# Mutating a minibinder against 8-oxo-dGTP diphosphatase

The target was 8-oxo-dGTP diphosphatase.

Target sequence: MILVSAAIIRNTAGEILICQRGAGGSCAFLWEFPGGKQEAGETAADCLVRECREELGIEIDIVALIEQTSYTYPDNKIGLSFFAAQITGGVPQKSVHQEILWVRPAELLQYQFCPADTEIVGRLAQGE

Starting binder: QPLSLKEKLEKIRKWGEYASEESYEVLQKIYVKETGKTDFLSFEEFKEAIEALKNGEKPSEEAQEKLSDLVDFLREKYGDDFHKDDYSR

Folding the sequences together gives this model.
């Protein structure tokens, strides 16, 4: 099972950072939260800090685990952990993503997310 | 590096076997926005062309042209490995 960690990052206006995937994979061009695959020897928190630096050029602090879930693709099963996080340095920069946006939670449902993210998106849109 | 039509069709076949209808619809929007072109295959036509390629058959000449154009766009914007799936989500 592949372990994936994702960060729910809010700014001071309460908006949540979302990222549009590029061309690769079954979720090509769909929206997701920042994160990625956990590497050998990493904690989930280490993974998120590394991925946010590499993909967005930001430093983050992890606040809390919000949700753990799994998703099954034809060839793989993914374990996902969603963490509340805060930016402690830098401003998000687009590098590997088609687009990045700050959106209000109520507006999240206007975006097409990867299937694995639909449950957490619904909860966030309700104010959680 | 230039690709033959055969090579382009192989890349888009691989992409098309994994891409969802939702992903294809978003790609169409990006393609229209960045190129101004609206003469792309519908998802049903795209799926039929991918299935033909999977079975070793040739799609129509029109479909091959549209797929080649789409491959050129994807390569220019996302690189030569645009067709690879990493299952990170």
């Amino acid at each position: 099972m592949i372990l994936v960690s994702a960060a729910i990052i809010r700014n001071t206006a309460g908006e949540i950072l979302i990222c549009q995937r590029g061309a690769g994979g079954s979720c090509a061009f769909l929206w997701e939260f920042p994160g990625g695959k956990q590497e050998a020897g990493e904690t989930a928190a280490d993974c998120l800090v590394r991925e946010c630096r590499e993909e967005l050029g930001i430093e983050i602090d992890i606040v809390a685990l919000i949700e753990q879930t799994s998703y099954t693709y034809p060839d793989n099963k993914i374990g996902l952990s969603f963490f509340a996080a805060q930016i402690t340095g830098g401003v998000p920069q687009k590098s590997v993503h088609q687009e990045i946006l700050w959106v209000r939670p109520a507006e999240l449902l206007q975006y097409q997310f990867c299937p694995a993210d639909t449950e957490i998106v619904g909860r966030l849109a309700q104010g959680e | 590096q230039p690709l033959s039509l055969k090579e382009k069709l192989e890349k888009i076949r691989k992409w098309g076997e994994y891409a969802s209808e939702e992903s294809y619809e978003v790609l169409q929007k990006i393609y229209v926005k960045e190129t101004g072109k609206t003469d792309f295959l519908s998802f049903e036509e795209f799926k039929e062309a991918i299935e033909a390629l999977k079975n070793g058959e040739k799609p129509s000449e029109e479909a091959q042209e549209k797929l080649s154009d789409l491959v050129d766009f994807l390569r220019e914007k996302y690189g030569d490995d645009f067709h690879k799936d990493d299952y990170s989500r």

All structures and outcomes described here were predicted by computation, and none was measured.

## Candidate 1: W15Y

With W15Y, predicted affinity for the target worsened. In the binder's first helix, Trp15 had hydrogen-bonded to the backbone of target Ala23 and rested against Ala28 and Phe29. The mutant could not be placed reliably, so I could only infer that the smaller ring was a poor substitute in this setting. The starting sequence remained the working design.

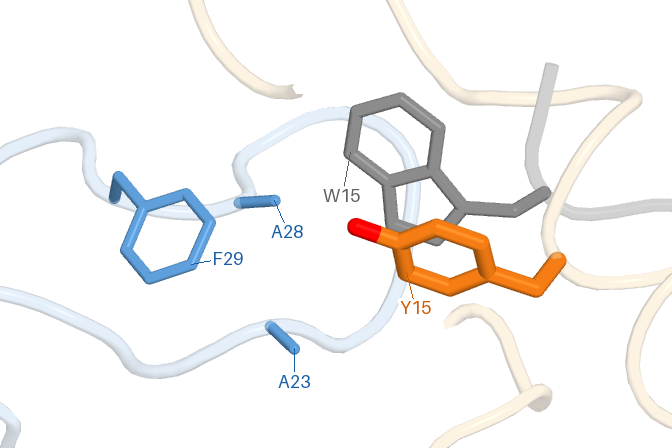
W15Y beside target Ala23, Ala28 and Phe29, with the old side chain gray, the new one orange and target residues blue. These views use one predicted model apiece and draw its polar contacts as dashes; the discussion ignores those that don't recur across predictions.

## Candidate 2: F82L

Applied to this binder, F82L was predicted to be detrimental to binding, and it was dropped. Phe82, in a binder loop, had only grazed target Ala23 and Gly24, and the leucine variant had no dependable binding geometry. Such light contacts did not explain the loss.

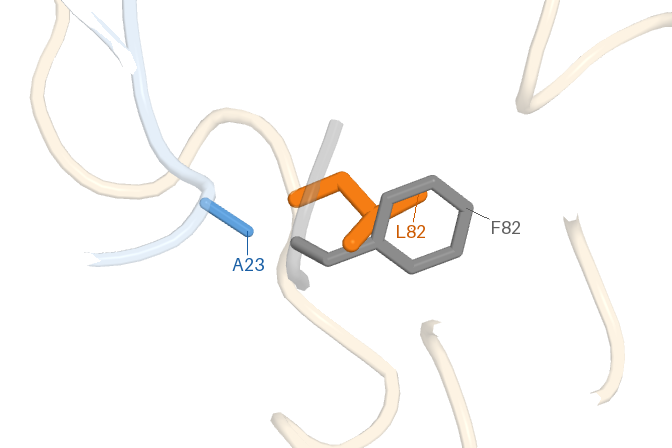
F82L near target Ala23.

## Candidate 3: I30Y

Following I30Y, the binder was expected to bind about as tightly as the working design. Tyrosine kept this second-helix position against target Phe29, reached Gln98 and hydrogen-bonded to Gln20. Elsewhere, binder Asp85 lost its hydrogen bond to the target's Ser26 backbone, perhaps offsetting the gain. Ile30 stayed.

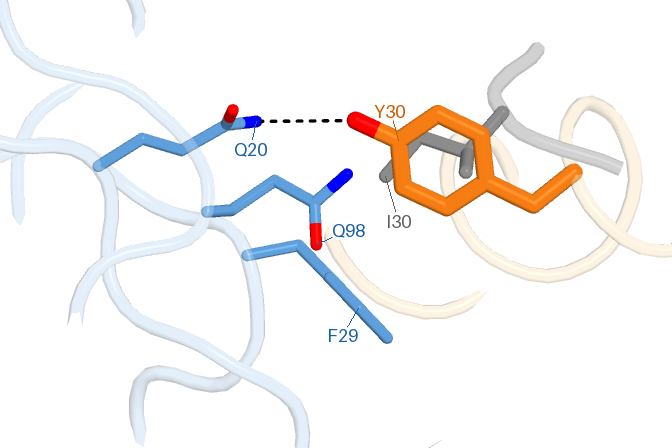
I30Y with target Gln20, Phe29 and Gln98.

## Candidate 4: L74M

L74M neither raised nor lowered predicted affinity appreciably. Leu74, in the binder's fourth helix, had brushed target Ala23 and Phe29, and methionine brushed only Ala23. Binder Asp86 gained a salt bridge to target Lys37, and binder Arg89 a contact with target Arg21, without evident benefit. The mutation was not kept.

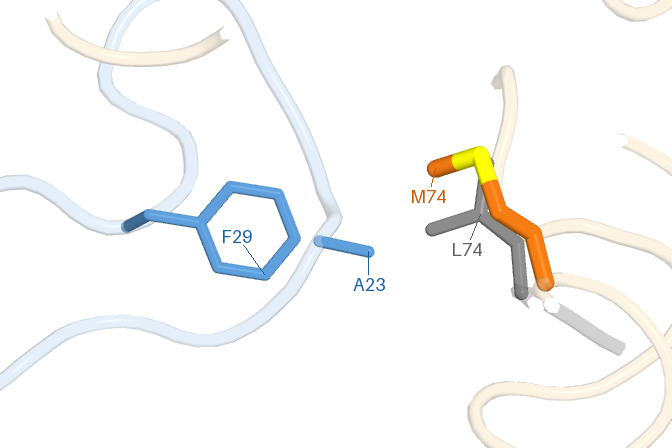
L74M near target Ala23 and Phe29.

## Candidate 5: W15L/S23L/Y87W

For W15L/S23L/Y87W, predicted affinity went sharply down, and the set was discarded. Binder Trp15 and Ser23 had hydrogen-bonded to the target backbone at Ala23 and Ala28, respectively, while binder Tyr87 lay against target Tyr73. Leucine side chains cannot form those bonds, a plausible cause, but with no trustworthy complex and three simultaneous changes I could not assign blame.

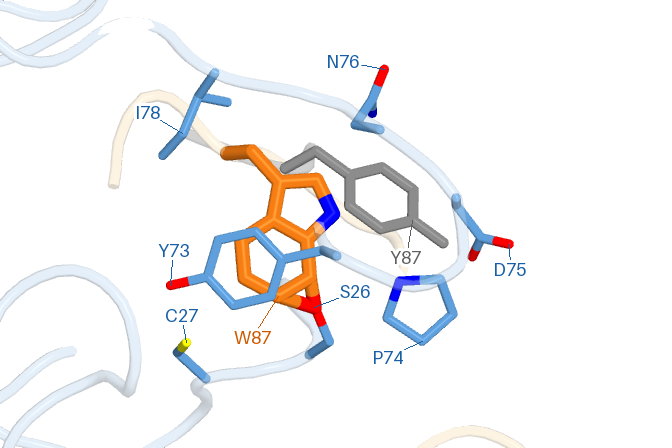
Y87W among target residues including Tyr73, Pro74 and Asp75.

## Candidate 6: L27M/K84P/R89L

Once L27M/K84P/R89L was made, the modelled interaction was severely undermined, and the candidate was set aside without a credible placement. Binder Leu27 had contacted target Phe29, and binder Lys84 had shared a backbone hydrogen bond with target Gly25. The binder's terminal Arg89 had formed salt bridges with target Glu32 and Asp117. Leucine cannot pair with those acids, and proline restricts the backbone, so either could have contributed.

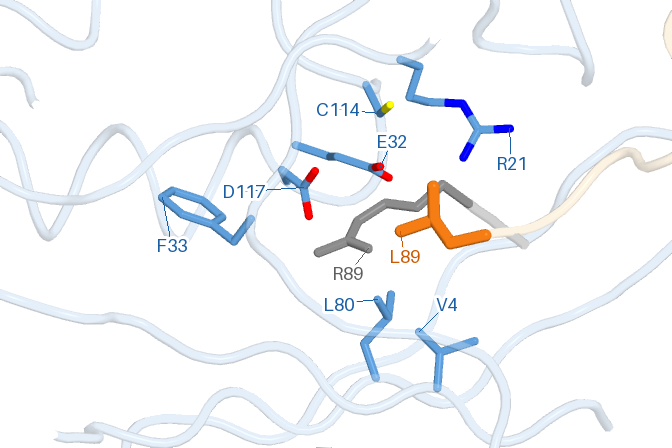
R89L with target residues including Glu32, Phe33 and Asp117.

## Candidate 7: L27M/K84D/R89H

With L27M/K84D/R89H, computed affinity worsened, and the working design stood. The bound arrangement was again uncertain. Histidine, shorter than arginine and mostly uncharged, would probably bridge target Glu32 and Asp117 poorly, although its effect could not be separated from the changes facing target Phe29 and Gly25.

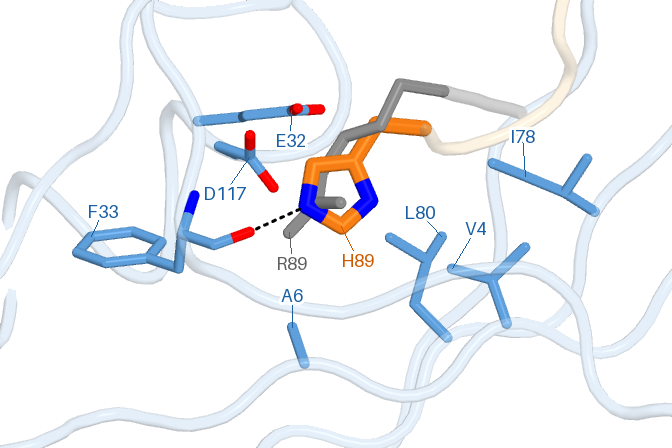
R89H with target residues including Val4, Glu32 and Asp117.

## Candidate 8: K6E

Applied to the working design, K6E was predicted to be neutral for binding. Neither lysine nor glutamate at this first-helix position made lasting contact with the target, presumably why a charge reversal was tolerated. Lys6 was retained.

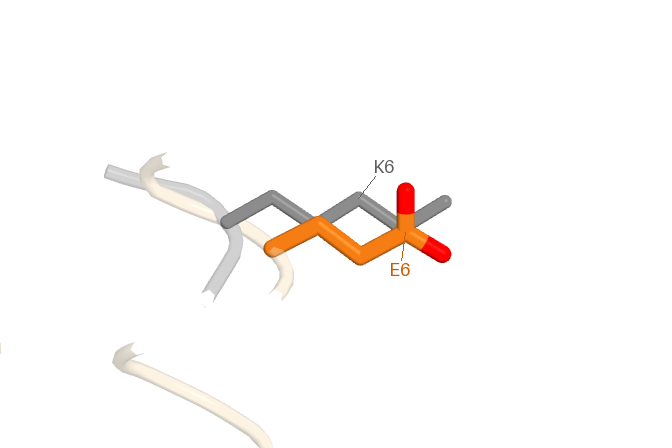
K6E, with no target residue close enough to draw.

## Candidate 9: D85G

Following D85G, predicted binding was about as tight as before. Asp85, in the binder's tail, had leaned on target Gly25 and hydrogen-bonded to the Ser26 backbone, whereas glycine merely skimmed Gly24 and Gly25. The bond from binder Lys84 to target Gly25 also went, but the backbone of binder Asp86 gained one to target Arg21. The tail seemed able to trade contacts, and Asp85 stayed.

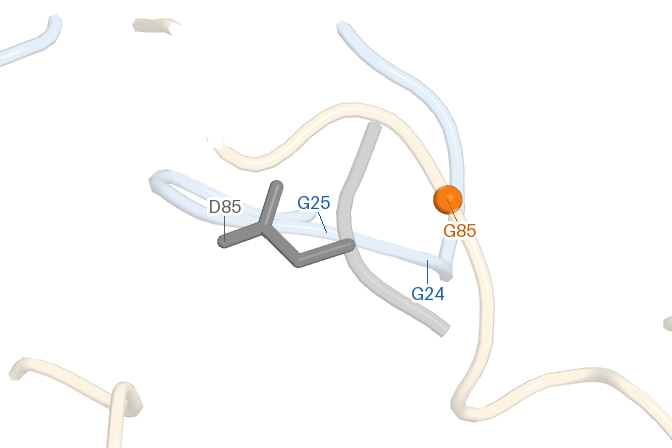
D85G near target Gly24 and Gly25, with the old binder laid onto the new pose.

## Candidate 10: E22V/E25Q/D86A

Relative to the working design, E22V/E25Q/D86A left predicted affinity about level, and it was not adopted. In the binder's second helix, Val22 sat more closely against target Leu30 and Gln112 than glutamate had, while Gln25 lost a faint contact with Gln112. Binder Ala86 gave up a salt bridge to target Arg21, and its backbone bonded to Arg21 instead of Lys37. Binder Asp85 also released target Ser26. Gains and losses may have cancelled.

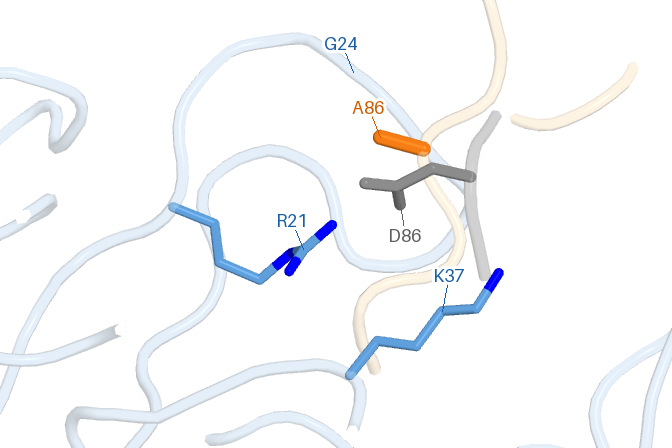
D86A with target Arg21, Gly24 and Lys37.

## Candidate 11: S23N

For S23N, the affinity prediction came back essentially flat. Binder Ser23 had touched target Ala28 and hydrogen-bonded to its backbone; asparagine bonded to the Ser26 backbone and touched Leu30 instead. Binder Tyr87 gained a hydrogen bond to target Asp75, and binder Arg89 a contact with target Arg21. Either small polar residue apparently suited this target loop, and serine stayed.

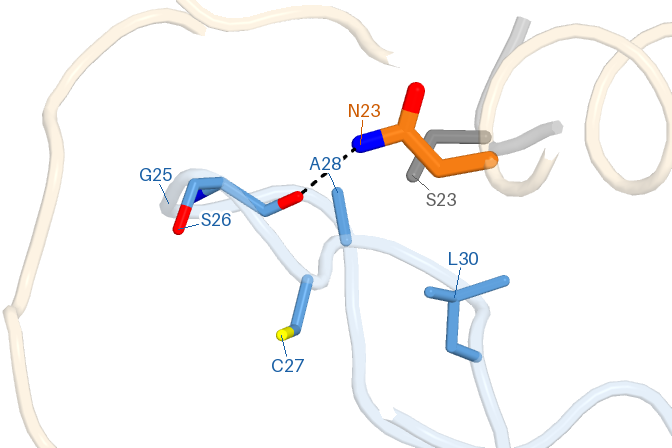
S23N beside target residues including Ser26, Ala28 and Leu30.

## Candidate 12: E22A/L27P/I30F

Once E22A/L27P/I30F was introduced, the predicted interaction weakened, and the set was rejected. Binder Leu27 and Ile30 had both pressed against target Phe29, while binder Glu22 lay just within reach of target Leu30 and Gln112. No reliable complex emerged. I suspected proline of disrupting the second helix, though it was not tested alone.

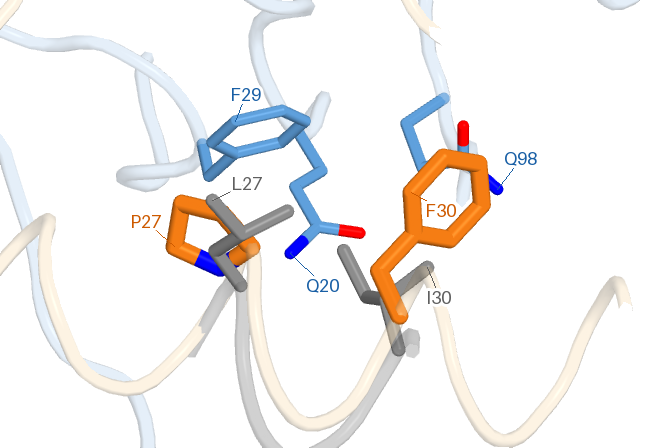
I30F and L27P with target Gln20, Phe29 and Gln98.

## Candidate 13: W15Y/Y18N/K47Q

With W15Y/Y18N/K47Q, predicted affinity worsened, and the working design was unchanged. Binder Tyr18 had lightly touched target Ser26 and Asp75, and binder Lys47 had no steady partner. The new contacts could not be established. Replacing Trp15 beside target Ala23, Ala28 and Phe29 had already hurt by itself and might have sufficed here.

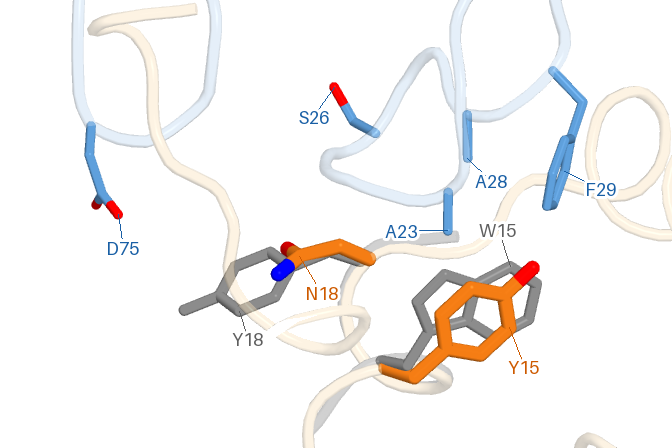
W15Y and Y18N near target Ala23, Ser26, Ala28, Phe29 and Asp75, with the variant laid onto the earlier design's pose.

## Candidate 14: K84I

Applied alone, K84I was predicted to harm binding, and it was dropped. Binder Lys84 had held target Gly25 through its backbone, so no lost side-chain contact explained the result. The mutant's placement was uncertain, but a branched, hydrophobic residue may have altered the tail's preferred shape.

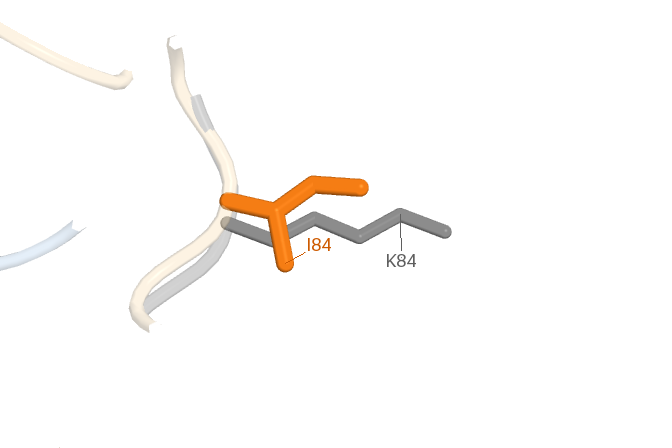
K84I, with no target residue near enough to be shown.

## Candidate 15: W15Y/V26E/D86R

Following W15Y/V26E/D86R, the binder was expected to bind far more tightly, and it became the working design. Binder Glu26 kept valine's contact with target Phe29 and added hydrogen bonds to Gln20 and Gln112, whose amides are good donors for a carboxylate. Binder Tyr15 retained only the contact with target Ala28.

Binder Arg86 lost aspartate's hold on target Arg21 and Lys37, but binder Asp85 took over the Arg21 salt bridge. The tail gave up its hydrogen bonds to target Gly25 and Ser26 and gained a backbone bond from Phe82 to target Gly24. Binder Ser23 shifted its packing from target Ala28 to Leu30. Since W15Y alone had been harmful, the gain probably arose from the other mutations or from the combination.

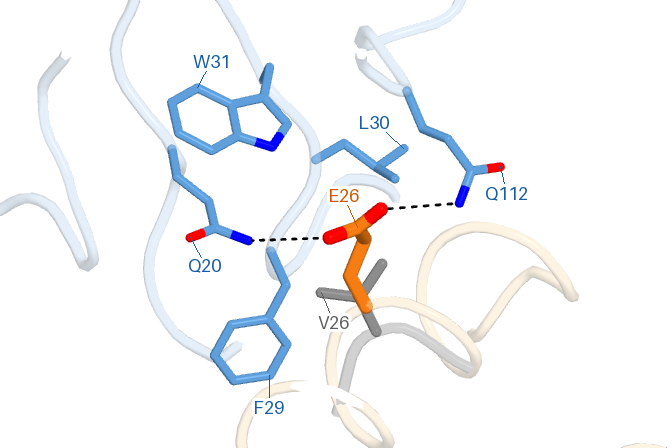
V26E with target Gln20, Phe29, Leu30, Trp31 and Gln112.

## Candidate 16: A19L

Relative to the new working design, A19L raised predicted affinity, and it was carried forward. Ala19, in a binder loop, had made no persistent contact, whereas leucine just reached target Ala28. Binder Tyr15 exchanged its Ala28 contact for a hydrogen bond to the target's Ala23 backbone, while binder Tyr18 and Ser23 eased off target Ser26 and Leu30. The benefit may have come indirectly, from reseating these neighbours.

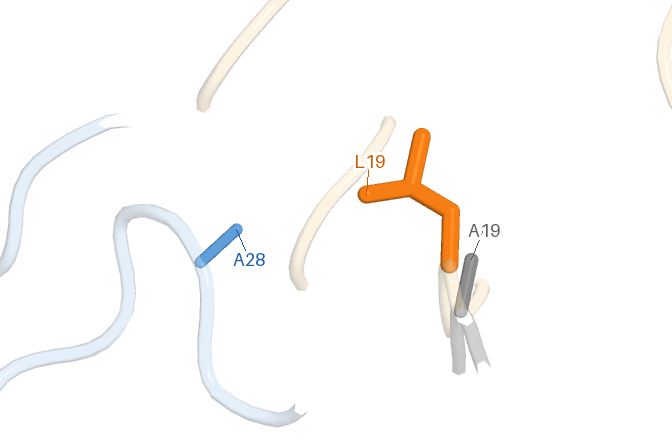
A19L beside target Ala28.

## Candidate 17: Y18L/E26R/R89I

For Y18L/E26R/R89I, computed affinity fell steeply, and the set was discarded with no convincing bound structure. Binder Tyr18 had only grazed target Ser26, so the other changes looked more suspect. Arginine could not accept hydrogen bonds from target Gln20 and Gln112 as Glu26 could, and isoleucine could not replace Arg89's salt bridges to target Glu32 and Asp117.

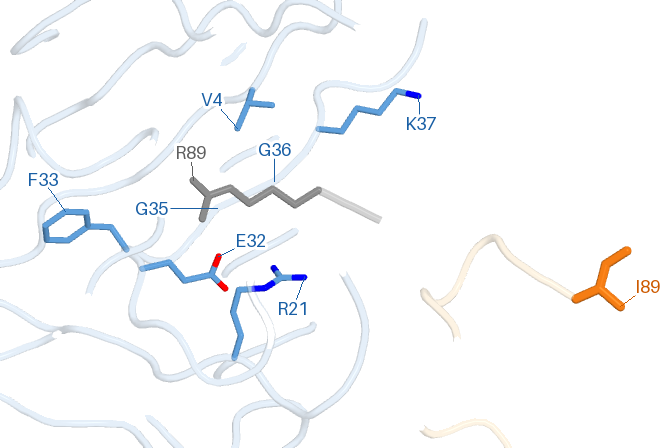
R89I near target residues including Val4, Glu32 and Phe33, with the variant laid onto the earlier design's pose.

## Candidate 18: E26A

Once E26A was made, the predicted interaction was undermined. Alanine still contacted target Phe29 but lost the hydrogen bonds to Gln20 and Gln112. Binder Glu25 also lost its bond to Gln112, and binder Tyr87 its contact with target Arg21. This single mutation suggested that the carboxylate contributed beyond simple packing, and Glu26 stayed.

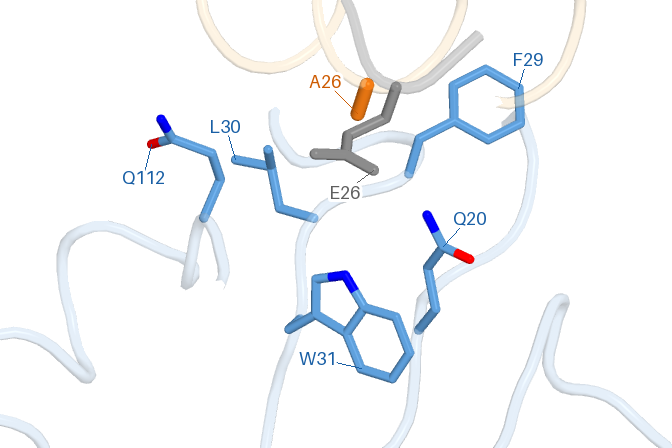
E26A with target residues including Gln20, Phe29 and Gln112.

## Candidate 19: Y87Q

With Y87Q, predicted affinity improved, and the mutation was kept. Both tyrosine and glutamine at this tail position lay against target Arg21, so that contact did not explain the gain. A slimmer, flexible polar side chain may have let the tail settle more comfortably.

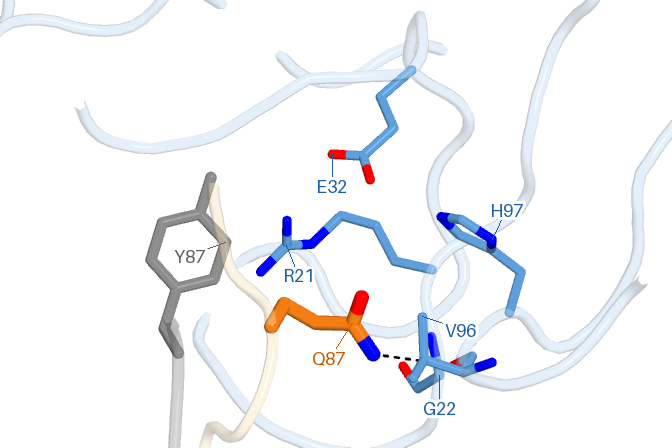
Y87Q near target residues including Arg21, Glu32 and His97, with the old binder laid onto the new pose.

## The final design

The best design was candidate 19, which carried W15Y/A19L/V26E/D86R/Y87Q. It had a confidently modelled interface and was predicted to bind far better than the start.

Final sequence: QPLSLKEKLEKIRKYGEYLSEESYEELQKIYVKETGKTDFLSFEEFKEAIEALKNGEKPSEEAQEKLSDLVDFLREKYGDDFHKDRQSR

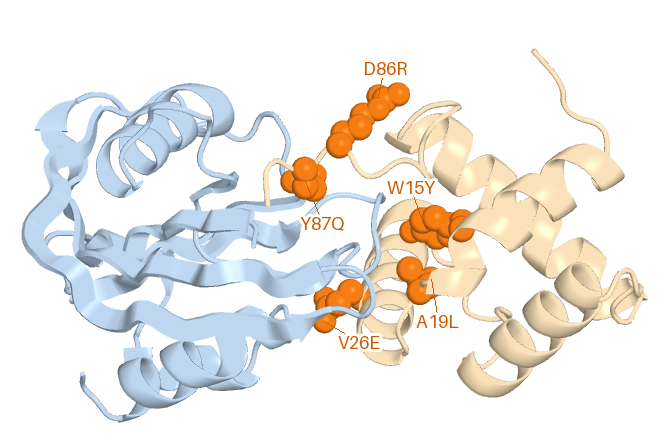
The whole final complex, with the target pale blue, the binder pale orange and side chains that differ from the start as orange spheres.

## What this target wants from a binder

The predictions favored hydrophobic cover for target Phe29, edged with hydrogen bonds. Binder Leu27, Ile30 and Tyr78 supplied the cover, with Tyr78 also bonding to target Gln98. Glutamate at binder position 26, reaching target Gln20 and Gln112, did better than alanine. The target backbone at Ala23 and Ala28 was met by a hydrogen-bonding aromatic at binder position 15 and a small polar residue at 23, with leucine preferred to alanine at 19. Tyrosine at 15 was tolerated only alongside V26E/D86R.

In the binder's tail, the favored design paired Arg89 with target Glu32 and Asp117, and Asp85 with target Arg21. Glutamine was preferred to tyrosine at 87, and binder Ser88, never varied, hydrogen-bonded to target Gly35, Lys37, Glu51 and Glu55.

In the starting binder, the predictions disfavored leucine at 82 and isoleucine at 84. They also argued against replacing Arg89 or putting proline in the second helix, although those two warnings rested on combined mutations.